The site on this target, an OB domain-containing protein from a marine sediment metagenome, poses a mixed chemical problem. Aliphatic side chains sit among acidic ones on its strands and loops, and a proline-containing tail runs alongside. A helical minibinder has to cover the greasy parts without burying charges that have no partner. The structures and outcomes below all come from computation, and none has been checked in the lab.

Target: MVYQEVNPTTWTYEKEGDFVEGILIRVQSDIGINKAMLYTIETLEGVKDVWGATILDDRMALINVGDKIKITYKGKAKEAKKGKNPAKIFKVEVDKEPIPSTADQ

Starting minibinder, 85 residues: SVAALLAFIARRIARFRRIEREEPEYAGLAREAIRELEKIAKQVEKEAKQGKGGKAQQKQQKRAKSWFFYFLRRYYRERRRRAAQ

Backbone model:
Amino acid sequence: MVYQEVNPTTWTYEKEGDFVEGILIRVQSDIGINKAMLYTIETLEGVKDVWGATILDDRMALINVGDKIKITYKGKAKEAKKGKNPAKIFKVEVDKEPIPSTADQ
Amino acid sequence: SVAALLAFIARRIARFRRIEREEPEYAGLAREAIRELEKIAKQVEKEAKQGKGGKAQQKQQKRAKSWFFYFLRRYYRERRRRAAQ
Repeated sequence: MVYQEVNPTTWTYEKEGDFVEGILIRVQSDIGINKAMLYTIETLEGVKDVWGATILDDRMALINVGDKIKITYKGKAKEAKKGKNPAKIFKVEVDKEPIPSTADQ
Repeated sequence: SVAALLAFIARRIARFRRIEREEPEYAGLAREAIRELEKIAKQVEKEAKQGKGGKAQQKQQKRAKSWFFYFLRRYYRERRRRAAQ
């Protein structure tokens, strides 16, 4: 058997309630032609990259590498001002005290 | 299913076995993680022999996820600490 590294895949979302959960392991700025943020999260399904967005970046500014987080897509804003595409809305939760579940054992 | 839950736990253990094998400076932490996850696997097997149903399995799956992320967070925090020296 030959071990192979698993490269990150990009987290994609379609509907409100789609989420990614795991440990934030890397934050990169000025990535790609759009100079976007890129957040890398280790999840139960492997390592995921999450592209930044205006609202997401505001939420993530308070998050540190090493935090356990959950990012949930909440849909798009009702209408954008001034003919722009509606902003994508995100909820970001931080698990401040991820105490493992202990069975009575 | 019990088999699926045990395979899930085994994959979590394998993640820390790789750390133990390849990164000696984190091997102690990896062994701690492996020990806790192996306890859960043993409990899953015990409960299956007792005929316990899906609620017991859900509890052990949640427990395994919690311990996995607890040790994974410690691992990445230690990596960050060392990179900052």

Each mutant is built on the working design, meaning the best so far, and compared with it.

## Mutant 1: positions 60 and 69

Q60E+F69L is predicted to diminish binding sharply. The binder's Gln60 only grazes target Gln105, whereas its Phe69 lies against target Gly22, Ile23, Leu44 and Lys68. The mutant has no reliable docked structure. Glycine leaves room for a flat ring to approach the backbone, and leucine may fill that space poorly, though the added negative charge could also contribute.

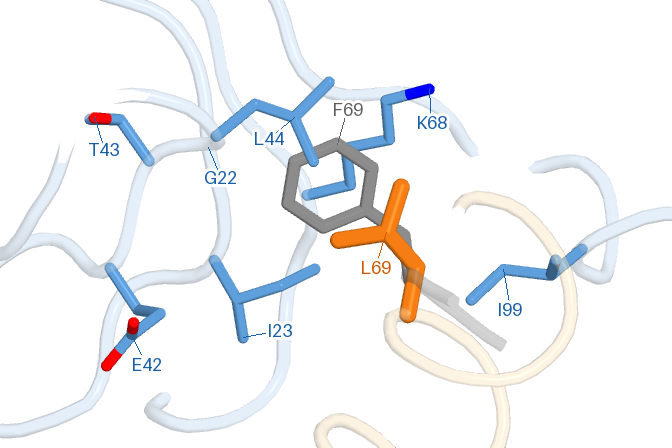
F69L near target Gly22, Ile23, Leu44 and Lys68, with the old side chain gray, the new one orange and target residues blue. In every panel, a dashed line is a polar contact in that particular model; the text follows the consensus of the predictions, so the two can differ.

## Mutant 2: positions 12 and 68

R12F+F68Y is expected to be a weaker binder. Both original side chains rest on target Leu44, and the binder's Arg12 also hydrogen-bonds to its backbone. Phenylalanine cannot donate that bond, and tyrosine brings a hydroxyl toward a greasy contact. With the docking now uncertain, I can't separate the two effects.

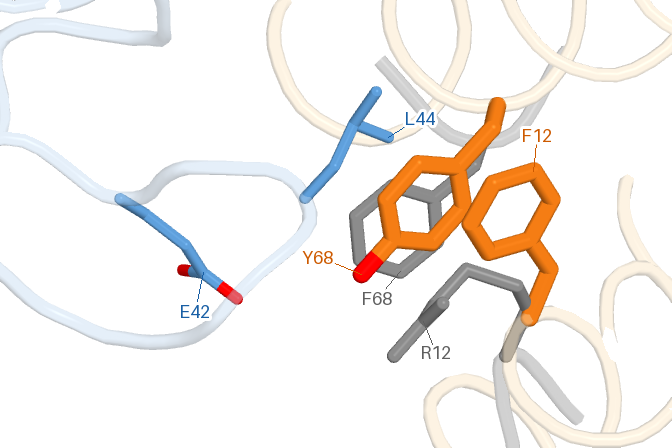
R12F and F68Y beside target Glu42 and Leu44.

## Mutant 3: positions 12 and 69

R12S+F69L is a poorer predicted binder, with no dependable binding mode. Both swaps shrink binder side chains that cover target Leu44, which plausibly leaves it underpacked. Leucine at binder position 69 has now appeared in two setbacks with different partners.

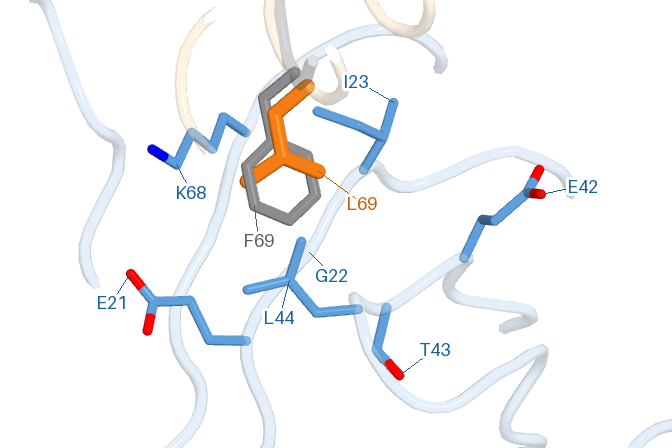
F69L among target Gly22, Ile23, Leu44 and Lys68.

## Mutant 4: positions 65 and 77

K65E+R77K leaves predicted binding essentially unchanged. The binder's Glu65 leans on target Leu44 as Lys65 does, suggesting that this contact uses the carbon stem more than the charge. Its Arg77 hardly reaches target Gly66, while Lys77 sits against it and forms a salt bridge with target Asp67. The extra contact brings no net gain, so the working design stays.

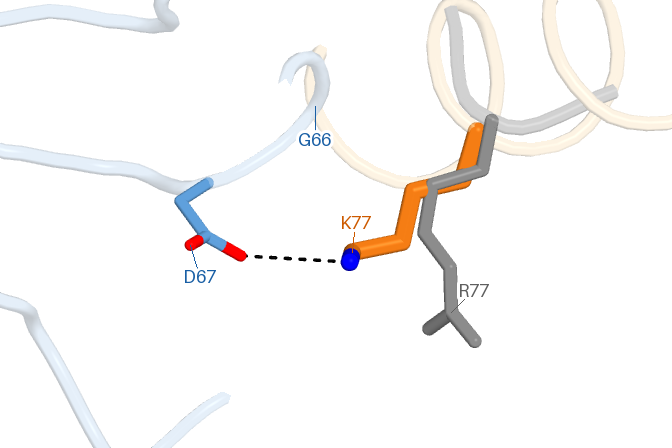
R77K next to target Gly66 and Asp67.

## Mutant 5: positions 76 and 80

Y76K+R80Y is expected to be a much weaker binder. The binder's Tyr76 suits the mixed surface, laying its ring on target Ile23 and Ile25 while hydrogen-bonding to target Glu42. Lysine could pair with the acid but offers no ring for the isoleucines. The other swap replaces the binder's Arg80, which touches target Val65 and bonds to its backbone. No convincing complex emerges.

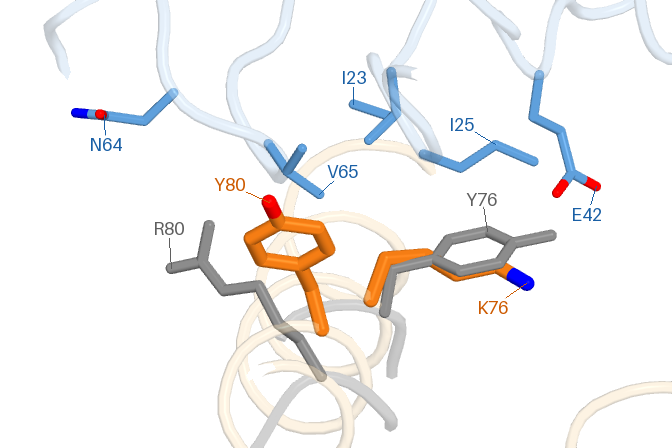
Y76K and R80Y with target Ile23, Ile25, Glu42 and Val65.

## Mutant 6: positions 63, 69 and 76

R63K+F69T+Y76R is predicted to diminish binding severely. The binder's Arg63 merely brushes the target's tail, but Phe69 and Tyr76 both cover target Ile23 and its neighbors. Trading two rings for a small polar side chain and a charged one probably strips away too much hydrophobic surface, and the mutant cannot be placed with confidence.

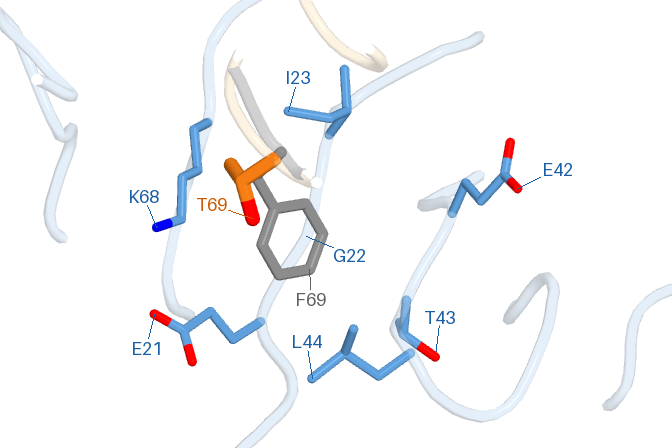
F69T, laid onto the earlier design's pose, near target Gly22, Ile23, Leu44 and Lys68.

## Mutant 7: positions 8 and 63

With F8L+R63K, predicted binding stays about level. On the binder, Leu8 loses the contact Phe8 makes with target Leu44, and Lys63 remains marginal, skimming target Asp104. Elsewhere, the binder's Arg12 gives up its backbone hydrogen bond, while its Lys65 pairs with target Glu21 and its Phe69 reaches target Thr43. The gains and losses may cancel, and neither swap is kept.

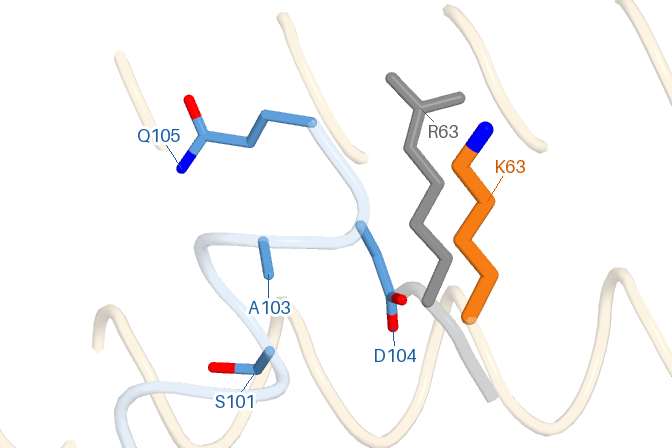
R63K alongside target Ser101, Ala103, Asp104 and Gln105.

## Mutant 8: positions 67, 73 and 76

W67Q+R73F+Y76I is a far poorer predicted binder and lacks a credible docked arrangement. The binder's Trp67 normally rests on target Pro100, a favorable ring-on-ring pairing that glutamine cannot copy. Its Arg73 and Tyr76 both touch target Ile23. Their replacements are hydrophobic, but isoleucine has neither tyrosine's reach nor its hydroxyl for target Glu42. Any of the three swaps could contribute.

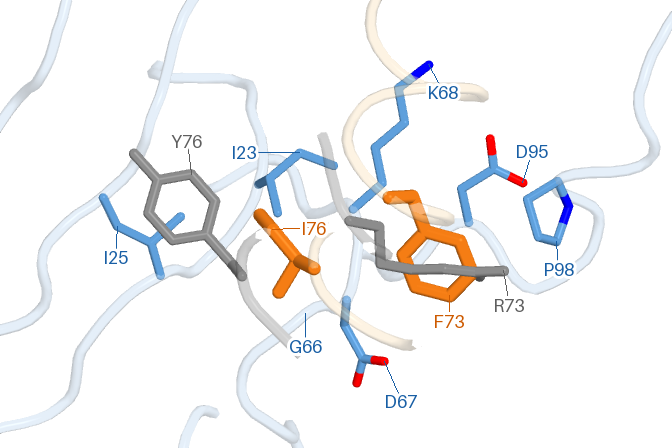
R73F and Y76I near target Ile23, Ile25, Asp95 and Pro98.

## Mutant 9: positions 43 and 80

Q43M+R80M is predicted to boost binding. On the binder's second helix, Met43 settles against target Gln105, which Gln43 scarcely touches. Binder Met80 keeps the contact with target Val65 but gives up arginine's backbone hydrogen bond; a flexible, uncharged side chain may suit valine better. The binder's Arg73 also gains a bond to the backbone of target Asp95, and its Arg77 a salt bridge with target Asp67. Both swaps enter the working design.

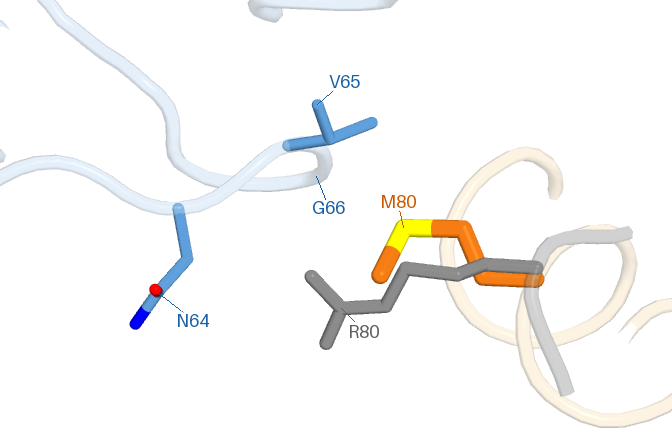
R80M beside target Asn64, Val65 and Gly66.

## Mutant 10: positions 23, 36 and 68

E23D+E36K+F68W is expected to be a stronger binder. Binder positions 23 and 36 make no lasting target contact before or after, while Trp68 extends Phe68's coverage from target Leu44 to Thr43. The larger ring is the most visible explanation, although Lys36 could help by adding positive charge toward an acidic target. All three swaps carry forward, despite lost contacts between binder Met43 and target Gln105 and between binder Lys59 and target Asp104.

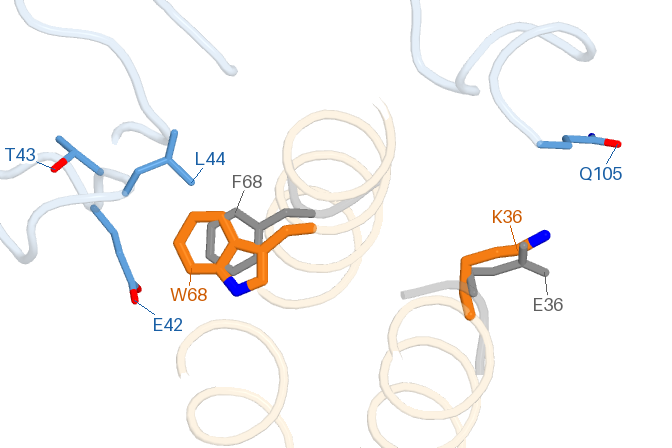
F68W and E36K with target Glu42, Thr43, Leu44 and Gln105.

## Mutant 11: positions 12 and 15

R12L+R15L is predicted to diminish binding. The binder's Leu12 still covers target Leu44, without the backbone hydrogen bond. Its Leu15 hardly meets target Glu42, which Arg15 holds in a salt bridge. Binder Trp68 now touches that acid, and binder Tyr70 slips off target Pro98. I suspect the lost charge pair most, since leucine offers a carboxylate nothing.

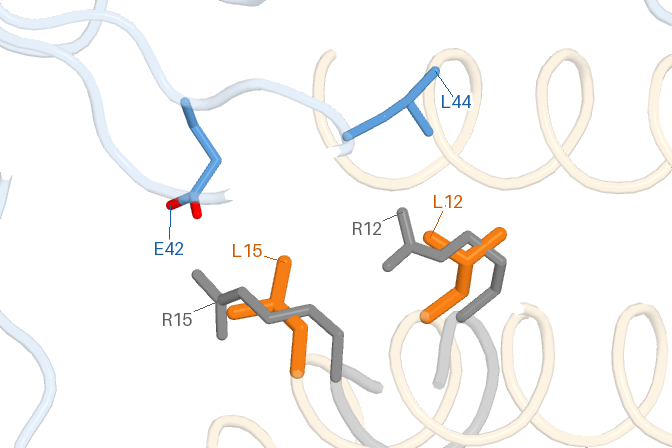
R12L and R15L facing target Glu42 and Leu44.

## Mutant 12: positions 15, 65 and 76

R15K+K65Y+Y76H gives a much poorer predicted binder, with no well-defined complex. Two of the swaps alter the binder's partners for target Glu42: lysine keeps Arg15's charge but not its forked hydrogen-bonding head, and histidine is shorter and more polar than Tyr76. The third puts a ring where binder Lys65 meets target Leu44. Position 76 is the thread shared with earlier large losses.

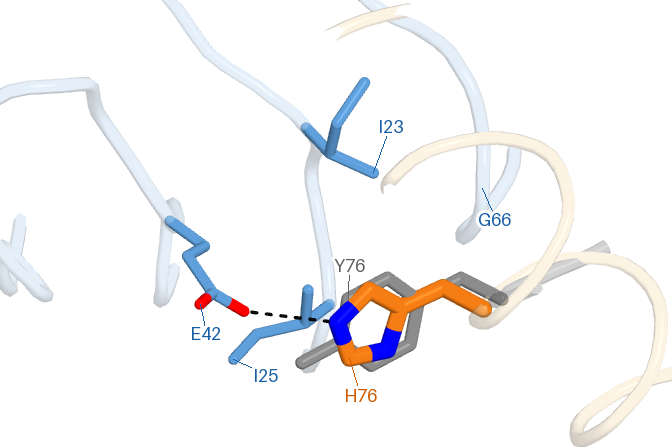
Y76H near target Ile23, Ile25 and Glu42.

## Mutant 13: positions 70 and 72

Y70W+L72Y is expected to be a far weaker binder. In the working design, Tyr70 lies along target Pro98, Ile99 and Pro100, and Leu72 fits against target Ile23 and Glu42. Both swaps add bulk, and the docking becomes unreliable. Tyrosine may overfill the space at binder position 72, but this pair alone cannot establish that.

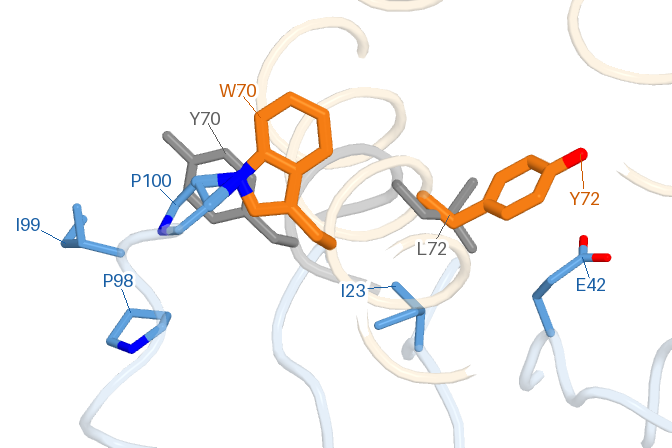
Y70W and L72Y with target Ile23, Glu42, Pro98, Ile99 and Pro100.

## Mutant 14: positions 70 and 72 again

Y70L+L72K is predicted to diminish binding greatly, with no trustworthy structure to inspect. Leucine removes the binder's aromatic face from the target's prolines. Lysine at binder position 72 might seem a match for target Glu42, but it also brings a charge up against target Ile23, where shedding water would be costly.

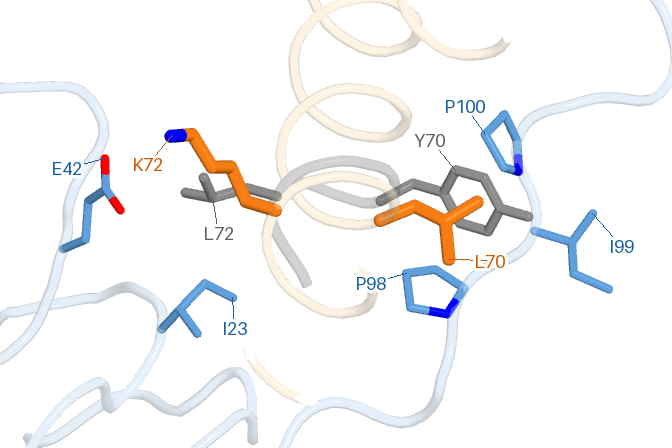
Y70L and L72K with target Ile23, Glu42, Pro98, Ile99 and Pro100.

## Mutant 15: positions 65 and 67

K65S+W67Y is a poorer predicted binder. The binder's Ser65 still touches target Leu44 and its Tyr67 still touches target Pro100, so the contacts don't explain the drop. Both side chains are smaller and may simply bury less surface.

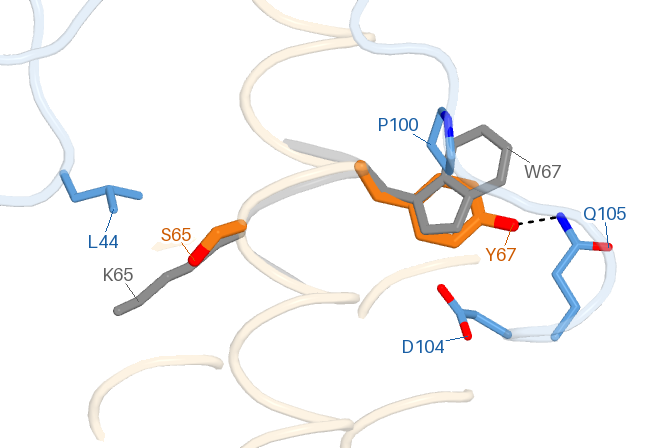
K65S and W67Y near target Leu44, Pro100, Asp104 and Gln105.

## Mutant 16: positions 69 and 73

F69L+R73H is expected to be a much weaker binder. The binder again loses the Phe69 ring over target Gly22 and Ile23. It also loses Arg73, which by now spans target Ile23 and Pro98 and bonds to the backbone of target Asp95. Histidine may be too short to cover that distance, though the model leaves the mutant's placement unresolved.

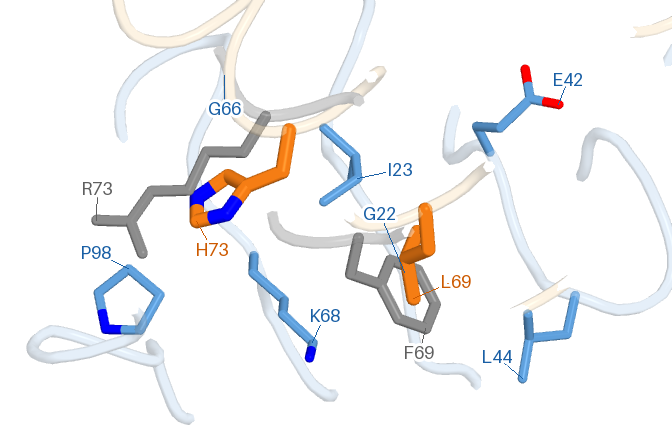
F69L and R73H among target Gly22, Ile23, Leu44, Lys68 and Pro98.

## Mutant 17: positions 15 and 67

R15L+W67Y is predicted to diminish binding steeply, and no clear binding mode remains. The binder gives up its salt bridge to target Glu42 and shrinks its ring on target Pro100. Each swap has already featured in a milder loss, so weakening both sides of the interface at once may compound the damage.

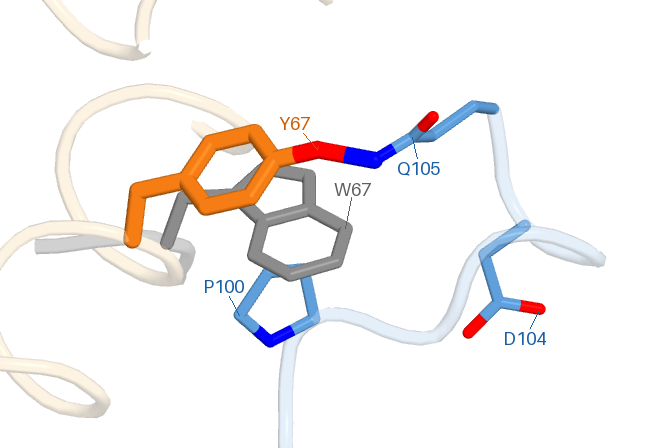
W67Y beside target Pro100, Asp104 and Gln105.

## Mutant 18: positions 62 and 73

K62S+R73Y is a better predicted binder. The binder's Lys62 only skims target Asp104, whereas Ser62 hydrogen-bonds to it, and binder Ser66 now touches and bonds to it too. A short side chain may let the tail come closer. Binder Tyr73 keeps the contact with target Pro98 but drops Arg73's contacts with target Ile23 and Asp95, while binder Tyr70 lets go of Pro98. Both swaps join the working design.

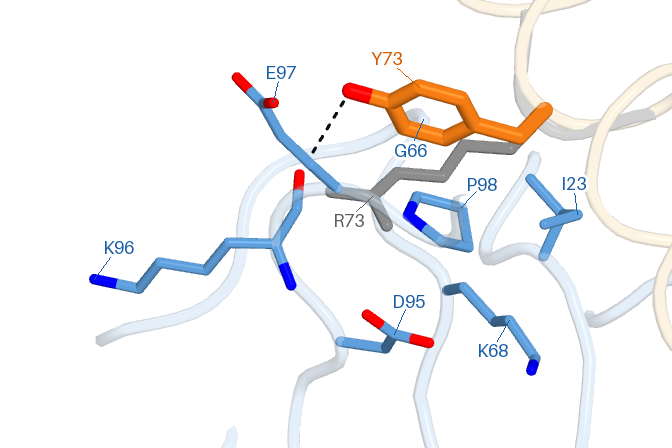
R73Y near target Ile23, Asp95 and Pro98.

## Mutant 19: positions 12 and 70

R12L+Y70W is predicted to boost binding. The binder's Trp70 covers target Pro98 as well as the Ile99 and Pro100 that Tyr70 reaches, and its Tyr73 picks up target Ile23. Binder Leu12 stays on target Leu44, and neighboring Arg11 takes over the backbone hydrogen bond, though Phe8 loses contact. Both swaps are kept. Their success together suggests that R15L and L72Y were the main liabilities in mutants 11 and 13.

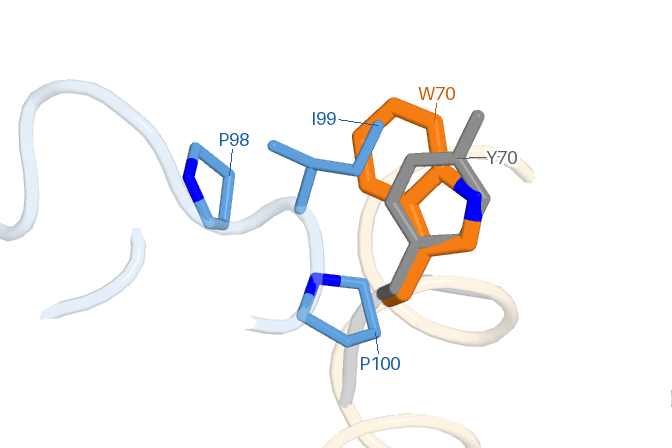
Y70W along target Pro98, Ile99 and Pro100.

## What the target asks of a binder

Mutant 19 is the best design overall. It has a confidently modelled interface and is expected to be a far stronger binder than the starting design, carrying R12L+E23D+E36K+Q43M+K62S+F68W+Y70W+R73Y+R80M.

Final sequence: SVAALLAFIARLIARFRRIEREDPEYAGLAREAIRKLEKIAKMVEKEAKQGKGGKAQQKQQSRAKSWWFWFLYRYYRERMRRAAQ

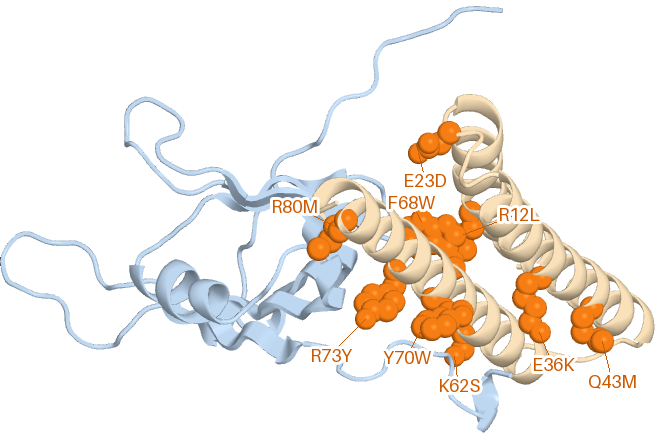
The final complex, with the target pale blue, the binder pale orange and side chains that differ from the start as orange spheres.

No swap was tested alone, so these preferences are inferred from combinations. The predictions favor an aromatic-rich third helix. Binder Phe69 covers target Gly22 and Leu44, Leu72 fits against target Ile23, and Tyr76 joins contact with target Ile23 and Ile25 to a hydrogen bond with Glu42. Large rings suit the flanks, with binder Trp68 on target Thr43 and Leu44, and binder Trp67, Trp70 and Tyr73 along the target's Pro98 to Pro100 stretch. Uncharged binder Leu12 and Met80 sit well on target Leu44 and Val65.

The target's polar groups call for well-placed donors: binder Arg15 for Glu42, binder Ser62 and Ser66 for Asp104, and a binder arginine at 11 or 12 for the Leu44 backbone.

The predictions argue against shrinking the binder's rings at 67, 69 or 70, putting bulk or charge at 72, or replacing Arg15 or Tyr76. An extra salt bridge at the rim does not necessarily improve predicted binding, so keep the hydrophobic center covered first and fit the polar contacts around it.